Biochemist: The binder covers an exposed strand and a neighboring helix on an N-acetyltransferase domain-containing protein.

The target sequence is: MSAATALVFRPATRADLPAVLALLADEERVVDPAGVEVTEAYERAFAAIEADPRNEMLVLVDGDGEGGTSTVVGCLQSTYIPGLGKGGAERALIEAVRIRADRRGGGLGRALMEHAVSRARARGCALVQLTSNRSREDAHRFYTALGFARSHGGFKMAL

The starting 88-residue minibinder is: DLLDPPLLEVPLVDPGGNEIATANVNIEKQPIRERIRVKGRPVVVFLLEHRGKYWVVVVKADELRVFAVSGRDPREVYREVLESVKRE

Folding the sequences together gives this model.
């Protein structure tokens, strides 16, 4: 292998689904993808994401330069939303941002977010927005440092 | 598409795979680069220098790979990555 370390930014494939679900299962600890049950509901949801040209699940993969060893260390989901504001430009909504618990603090979250923003920019989006599912101060500081403004609130209703 | 933007944002990573900077790269201005086709799909591979450090970058339609060069001749690493990509 010619290079010692590679980071790969790409859309998730079905083979990544256990690792993605593991990242989503617990923000505070590493969950083993081999222990994740991929239910039919998860299969259908992932298939819907793959089929939708306005949706993508992105993964960050750490290849160590050894053939056959690569690890999904982060993910996020981007949705591209058409709208009639901003001259008809799409906006990007980023959700479900995760970096594996043992890999945080080293800039991978910033790299993954910057990659997602770059994809939105190349697609011609007028803005990128995200939701935070909690009032966590560390998450808010992280997104502010990336250039996001905390300008709007949201409301939820359980159905 | 990663291949079409005016400038490509490249996360520059250290040998441990952690980002240390982001470069805005005009692919057409990189002196060591090659555009190839792999299974009919366009791919760009280029060698990037930033502040005395080197990376090899592989750009596909929806995938970006970033290899930190450490302890080796950057041109040798570039050629090895390029040949590996050609075999995919």
């Amino acid at each position: 292998m010619s290079a010692a370390t590679a980071l790969v930014f790409r859309p998730a494939t079905r083979a990544d689904l256990p690792a993605v679900l593991a990242l989503l299962a617990d923000e505070e600890r590493v969950v083993d993808p081999a222990g994740v049950e991929v239910t039919e509901a998860y299969e259908r949801a992932f298939a819907a994401i793959e089929a939708d040209p306005r949706n993508e699940m992105l993964v960050l993969v750490d290849g160590d330069g050894e053939g056959g060893t690569s690890t999904v260390v982060g993910c996020l989901q981007s949705t591209y939303i058409p709208g009639l504001g901003k001259g008809g430009a799409e906006r990007a909504l980023i959700e479900a941002v995760r970096i594996r618990a043992d890999r945080r603090g080293g800039g991978l979250g910033r790299a993954l977010m910057e990659h997602a923003v770059s994809r939105a920019r190349a697609r011609g989006c007028a803005l990128v927005q995200l939701t935070s599912n909690r009032s966590r101060e560390d998450a808010h500081r992280f997104y502010t440092a990336l250039g996001f403004a905390r300008s709007h609130g949201g409301f939820k209703m359980a159905l | 598409d990663l291949l079409d933007p005016p400038l490509l944002e490249v996360p520059l990573v250290d040998p441990g795979g952690n980002e240390i900077a982001t470069a805005n790269v005009n692919i057409e201005k990189q002196p060591i680069r090659e555009r190839i086709r792999v299974k009919g799909r366009p791919v760009v591979v280029f060698l990037l220098e930033h502040r005395g450090k080197y990376w090899v970058v592989v750009v596909k339609a929806d995938e970006l790979r970033v290899f930190a060069v450490s302890g080796r001749d950057p041109r040798e690493v570039y050629r090895e990555v390029l040949e590996s990509v050609k075999r995919e």

Structural biologist: The binder's sixth strand pairs with that target strand through backbone hydrogen bonds, while its first strand and nearby loops reach across to the helix. All structures and binding effects here are computed rather than measured, and may be mistaken.

Biochemist: Before I put L64H on the order sheet, does it hurt binding?

Structural biologist: Yes, predicted binding suffers badly. L64, on the sixth strand, pairs its backbone with target F9 and rests against target F9 and H115. The mutant has no reliable docking position, perhaps because polar histidine suits that aromatic patch less well than leucine.

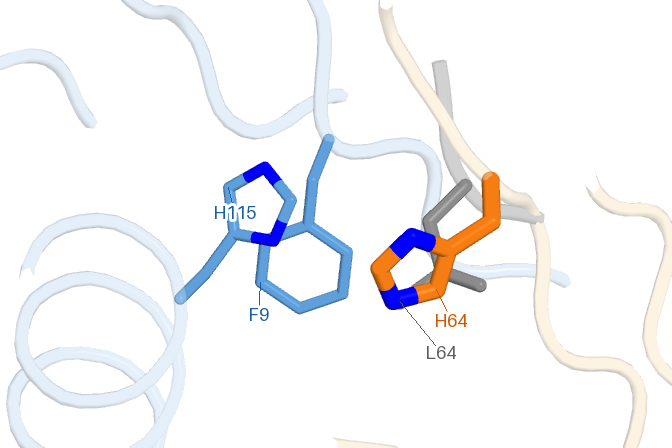
L64H overlaid on the earlier pose near target F9 and H115, with the old side chain gray, the new one orange and target residues blue. Each close-up shows one of several predicted models, with close polar atoms joined by dashes; only those that persist from model to model count as bonds in the text.

Biochemist: Does binding rise after F67Q?

Structural biologist: No, it is predicted to fall steeply. F67, also on the pairing strand, covers target A6. With glutamine, no convincing complex forms, which suggests that this small nonpolar residue needs a hydrophobic cover.

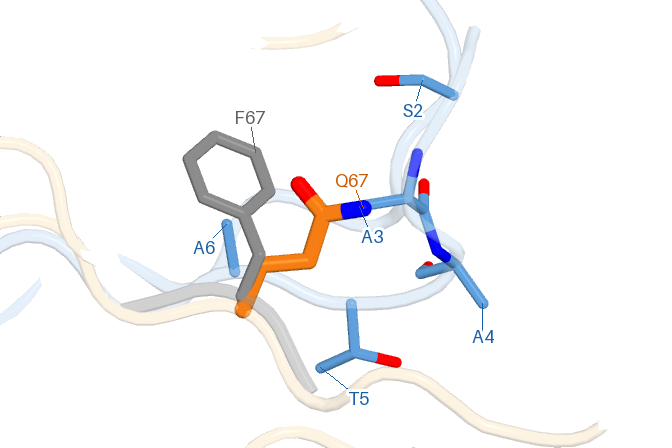
F67Q overlaid on the earlier pose near target A4, T5 and A6.

Biochemist: What happens to affinity when P5L is introduced?

Structural biologist: Predicted affinity rises sharply. The loop proline only grazes target A122, whereas leucine lies against both R121 and A122 on the target helix. Its longer nonpolar reach probably outweighs the packing lost between binder E9 and target S118. This mutant becomes the incumbent, the design that further swaps build on.

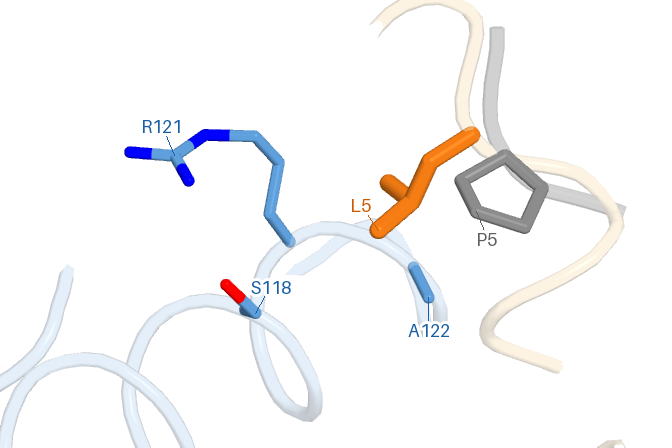
P5L beside target S118, R121 and A122.

Biochemist: Suppose someone swaps in R65F. Is that an upgrade?

Structural biologist: No, a large predicted downgrade. R65 extends from the pairing strand over target V8, and the mutant cannot be placed with confidence. A rigid ring may be a poor substitute for arginine's flexible stem and charged tip.

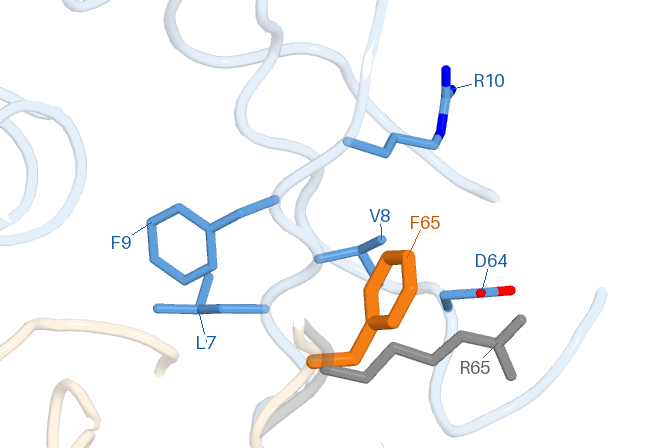
R65F overlaid on the earlier pose near target V8, R10 and D64.

Biochemist: Before I order A61E with L64F, does the pair hurt binding?

Structural biologist: Yes, modelled binding suffers greatly. Loop residue 61 loses its backbone hydrogen bond to target R119. F64 keeps the pairing and packing with target F9 and adds contact with target H115. Either the lost bond or the bulkier ring could be responsible.

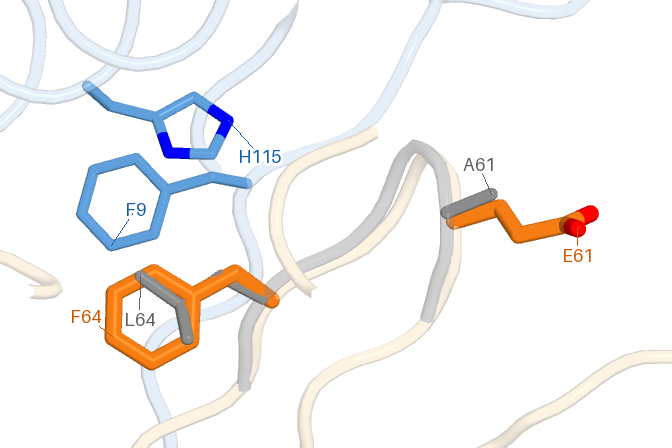
L64F and A61E, with target F9 and H115.

Biochemist: Tell me whether binding rises after P11N.

Structural biologist: No, computed binding drops a long way. P11, on the first strand, nestles against target F9 and A111. Asparagine leaves the binder's placement uncertain, plausibly because an amide is costly to bury between nonpolar residues.

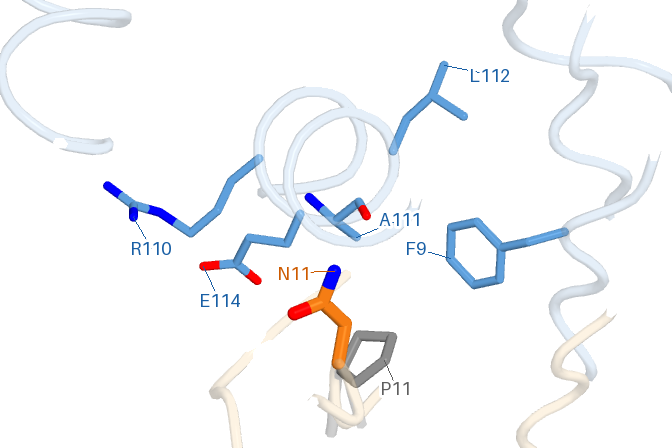
P11N overlaid on the earlier pose near target F9 and A111.

Biochemist: What happens to affinity with R65Y?

Structural biologist: Expected affinity falls heavily. As with phenylalanine, arginine's contact with target V8 gives way to an unsettled complex. Adding a hydroxyl apparently does not make a ring acceptable here.

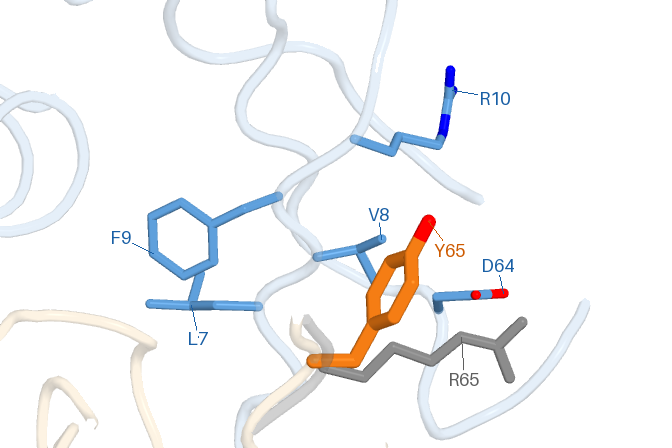
R65Y overlaid on the earlier pose near target V8, R10 and D64.

Biochemist: Would swapping in L5A be an upgrade?

Structural biologist: No, a predicted downgrade. Alanine loses leucine's contact with target R121 and only brushes target A122, although binder E9 regains its packing against target S118. That resembles the proline arrangement, supporting the idea that reach matters.

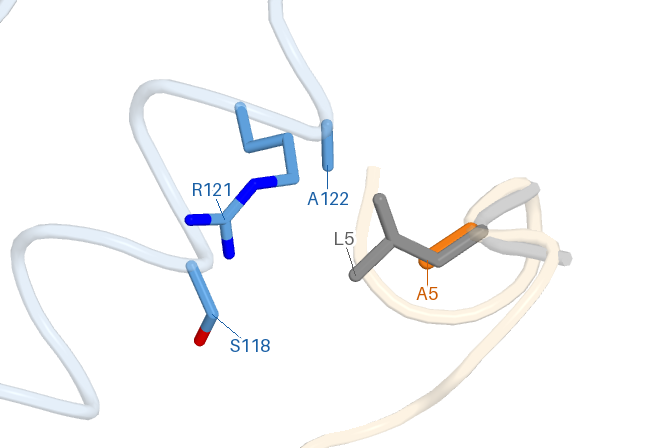
L5A beside target S118, R121 and A122.

Biochemist: Before V13F goes on the order sheet, does it hurt binding?

Structural biologist: No, it is predicted to help greatly. Both side chains meet target L7 from the first strand, and binder E19 loses contact with target A111, so the contacts alone don't explain the gain. The larger ring may bury more nonpolar surface. F13 joins L5 in the incumbent.

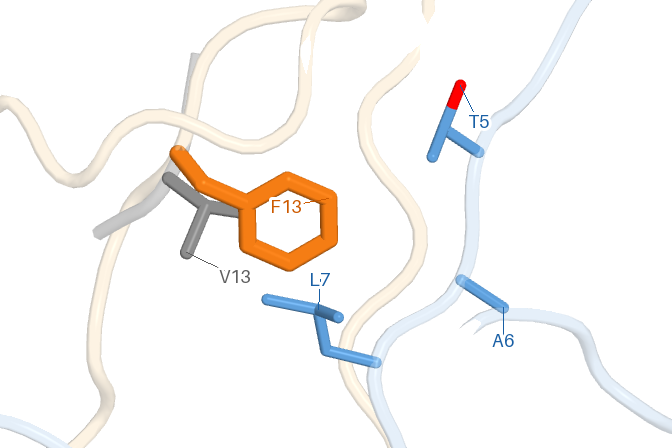
V13F beside target T5, A6 and L7.

Biochemist: Does binding rise after F13R together with E63M?

Structural biologist: No, it plunges in the prediction, with no dependable binding arrangement. In the incumbent, F13 covers target L7, and E63 on the pairing strand lies against target V8 and R10. Putting charge beside a leucine could hurt, as could removing an acid beside an arginine, but the effects aren't separated.

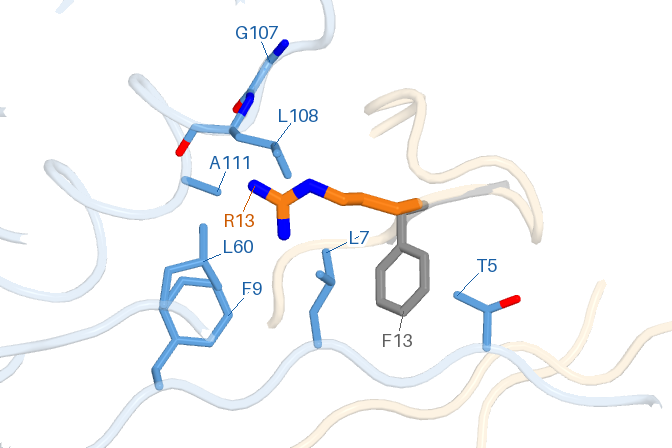
F13R overlaid on the earlier pose near target L7, F9 and L108.

Biochemist: What happens to affinity when E9Y and A68Q are introduced?

Structural biologist: Predicted affinity holds about steady, so the incumbent stays. On the first strand, E9 hydrogen-bonds to target S118 and forms a salt bridge with target R121, but sits near the like-charged target E114. Tyrosine merely skims the first two. Q68 keeps alanine's backbone pairing with target T5. Binder L2 and L5 gain contact with target S118, while binder D62 and L64 lose their contacts with target R119 and H115, respectively. Gains and losses may cancel.

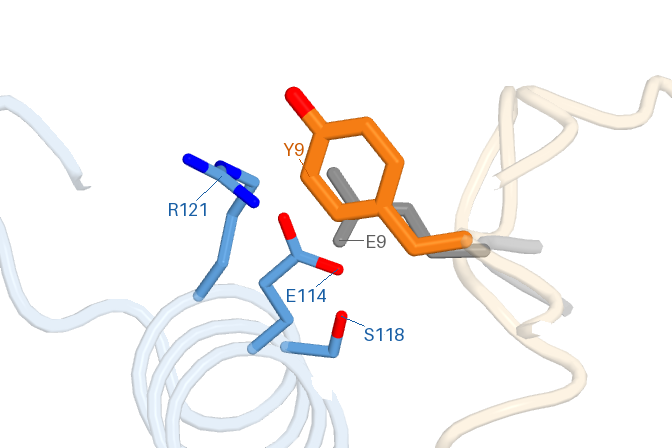
E9Y beside target E114, S118 and R121.

Biochemist: Suppose someone swaps in L5N and P11I. Is that an upgrade?

Structural biologist: No, a severe modelled downgrade. N5 lets go of target A122, while I11 keeps target F9 and A111 and adds target E114. Binder I20 picks up target G107, but binder L2 leaves target H115 and binder P15 loses its hydrogen bond to target T5. Losing leucine probably contributes, given L5A, though isoleucine's share is unknown.

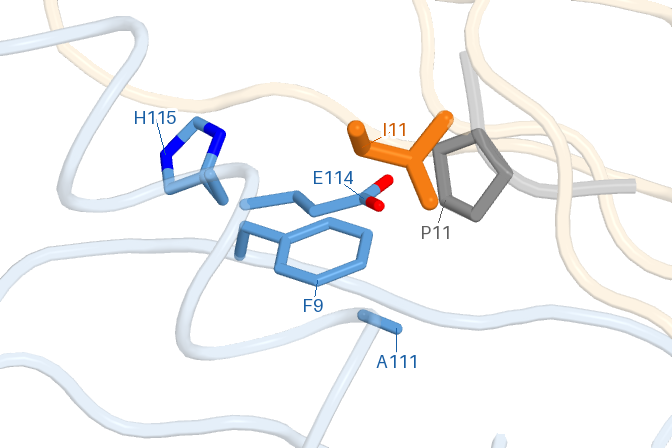
P11I beside target F9, A111 and E114.

Biochemist: Before I order D1N, does it hurt binding?

Structural biologist: No, it's predicted to be essentially neutral, and the incumbent stays. Either residue at this end of the chain hardly reaches target A122, so the charge probably matters little.

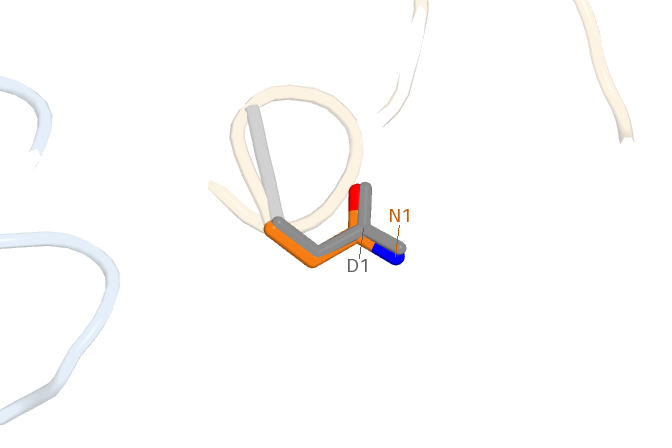
D1N, with no target residue close enough to be drawn.

Biochemist: Tell me whether binding rises after E9P plus E19V.

Structural biologist: Yes, predicted binding rises, and both swaps enter the incumbent. P9 trades glutamate's hydrogen bond and salt bridge for packing against target S118, which binder L5 now also reaches. In its loop, V19 keeps the backbone bond to target G106 and contact with target G107. Both swaps remove negative charge near target E114, plausibly easing repulsion, but neither can be credited alone.

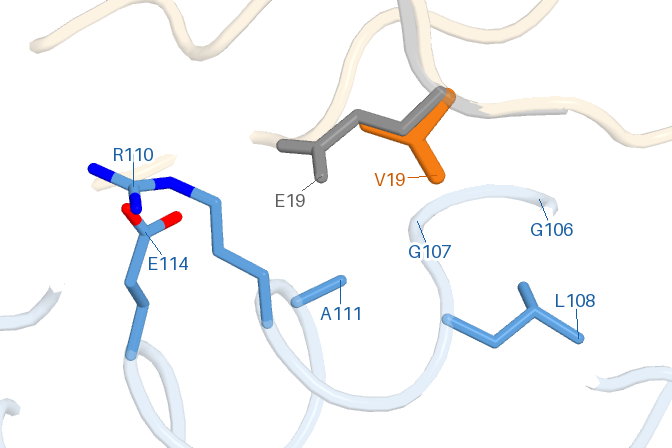
E19V beside target G106, G107 and E114.

Biochemist: What happens to affinity with V66Y?

Structural biologist: Computed affinity falls sharply. Tyrosine preserves valine's backbone pairing with target L7 and adds packing against target L7 and F9, so the contacts don't explain the loss. The ring may crowd the paired strands.

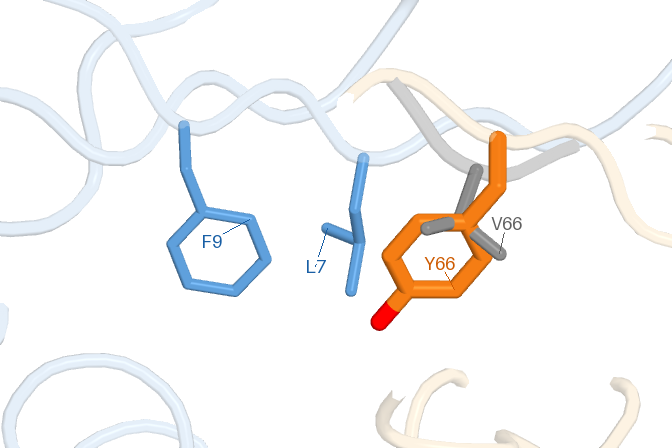
V66Y beside target L7 and F9.

Biochemist: Which design comes out best overall?

Structural biologist: The incumbent carrying P5L, E9P, V13F and E19V. It is predicted to bind far better than the start, with a confidently modelled interface.

Its sequence is: DLLDLPLLPVPLFDPGGNVIATANVNIEKQPIRERIRVKGRPVVVFLLEHRGKYWVVVVKADELRVFAVSGRDPREVYREVLESVKRE

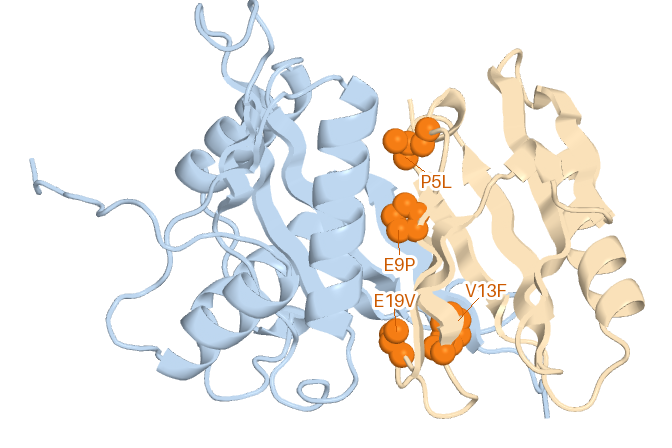
The whole final complex, with the target pale blue, the binder pale orange and side chains that differ from the start as orange spheres.

Biochemist: What does this target want from a binder?

Structural biologist: The predictions favor backbone pairing from binder positions 64, 66 and 68 to target F9, L7 and T5, surrounded by well-fitted nonpolar contacts. On the binder's pairing strand, that means leucine at 64, flexible arginine at 65, compact valine at 66 and phenylalanine at 67. Elsewhere they favor a leucine at 5 that reaches the helix, proline at 11, an aromatic ring at 13 and, taken together, uncharged residues at 9 and 19 near target E114. They disfavor polar replacements at 11, 64 and 67, short side chains at 5, and aromatic rings at 65 or 66.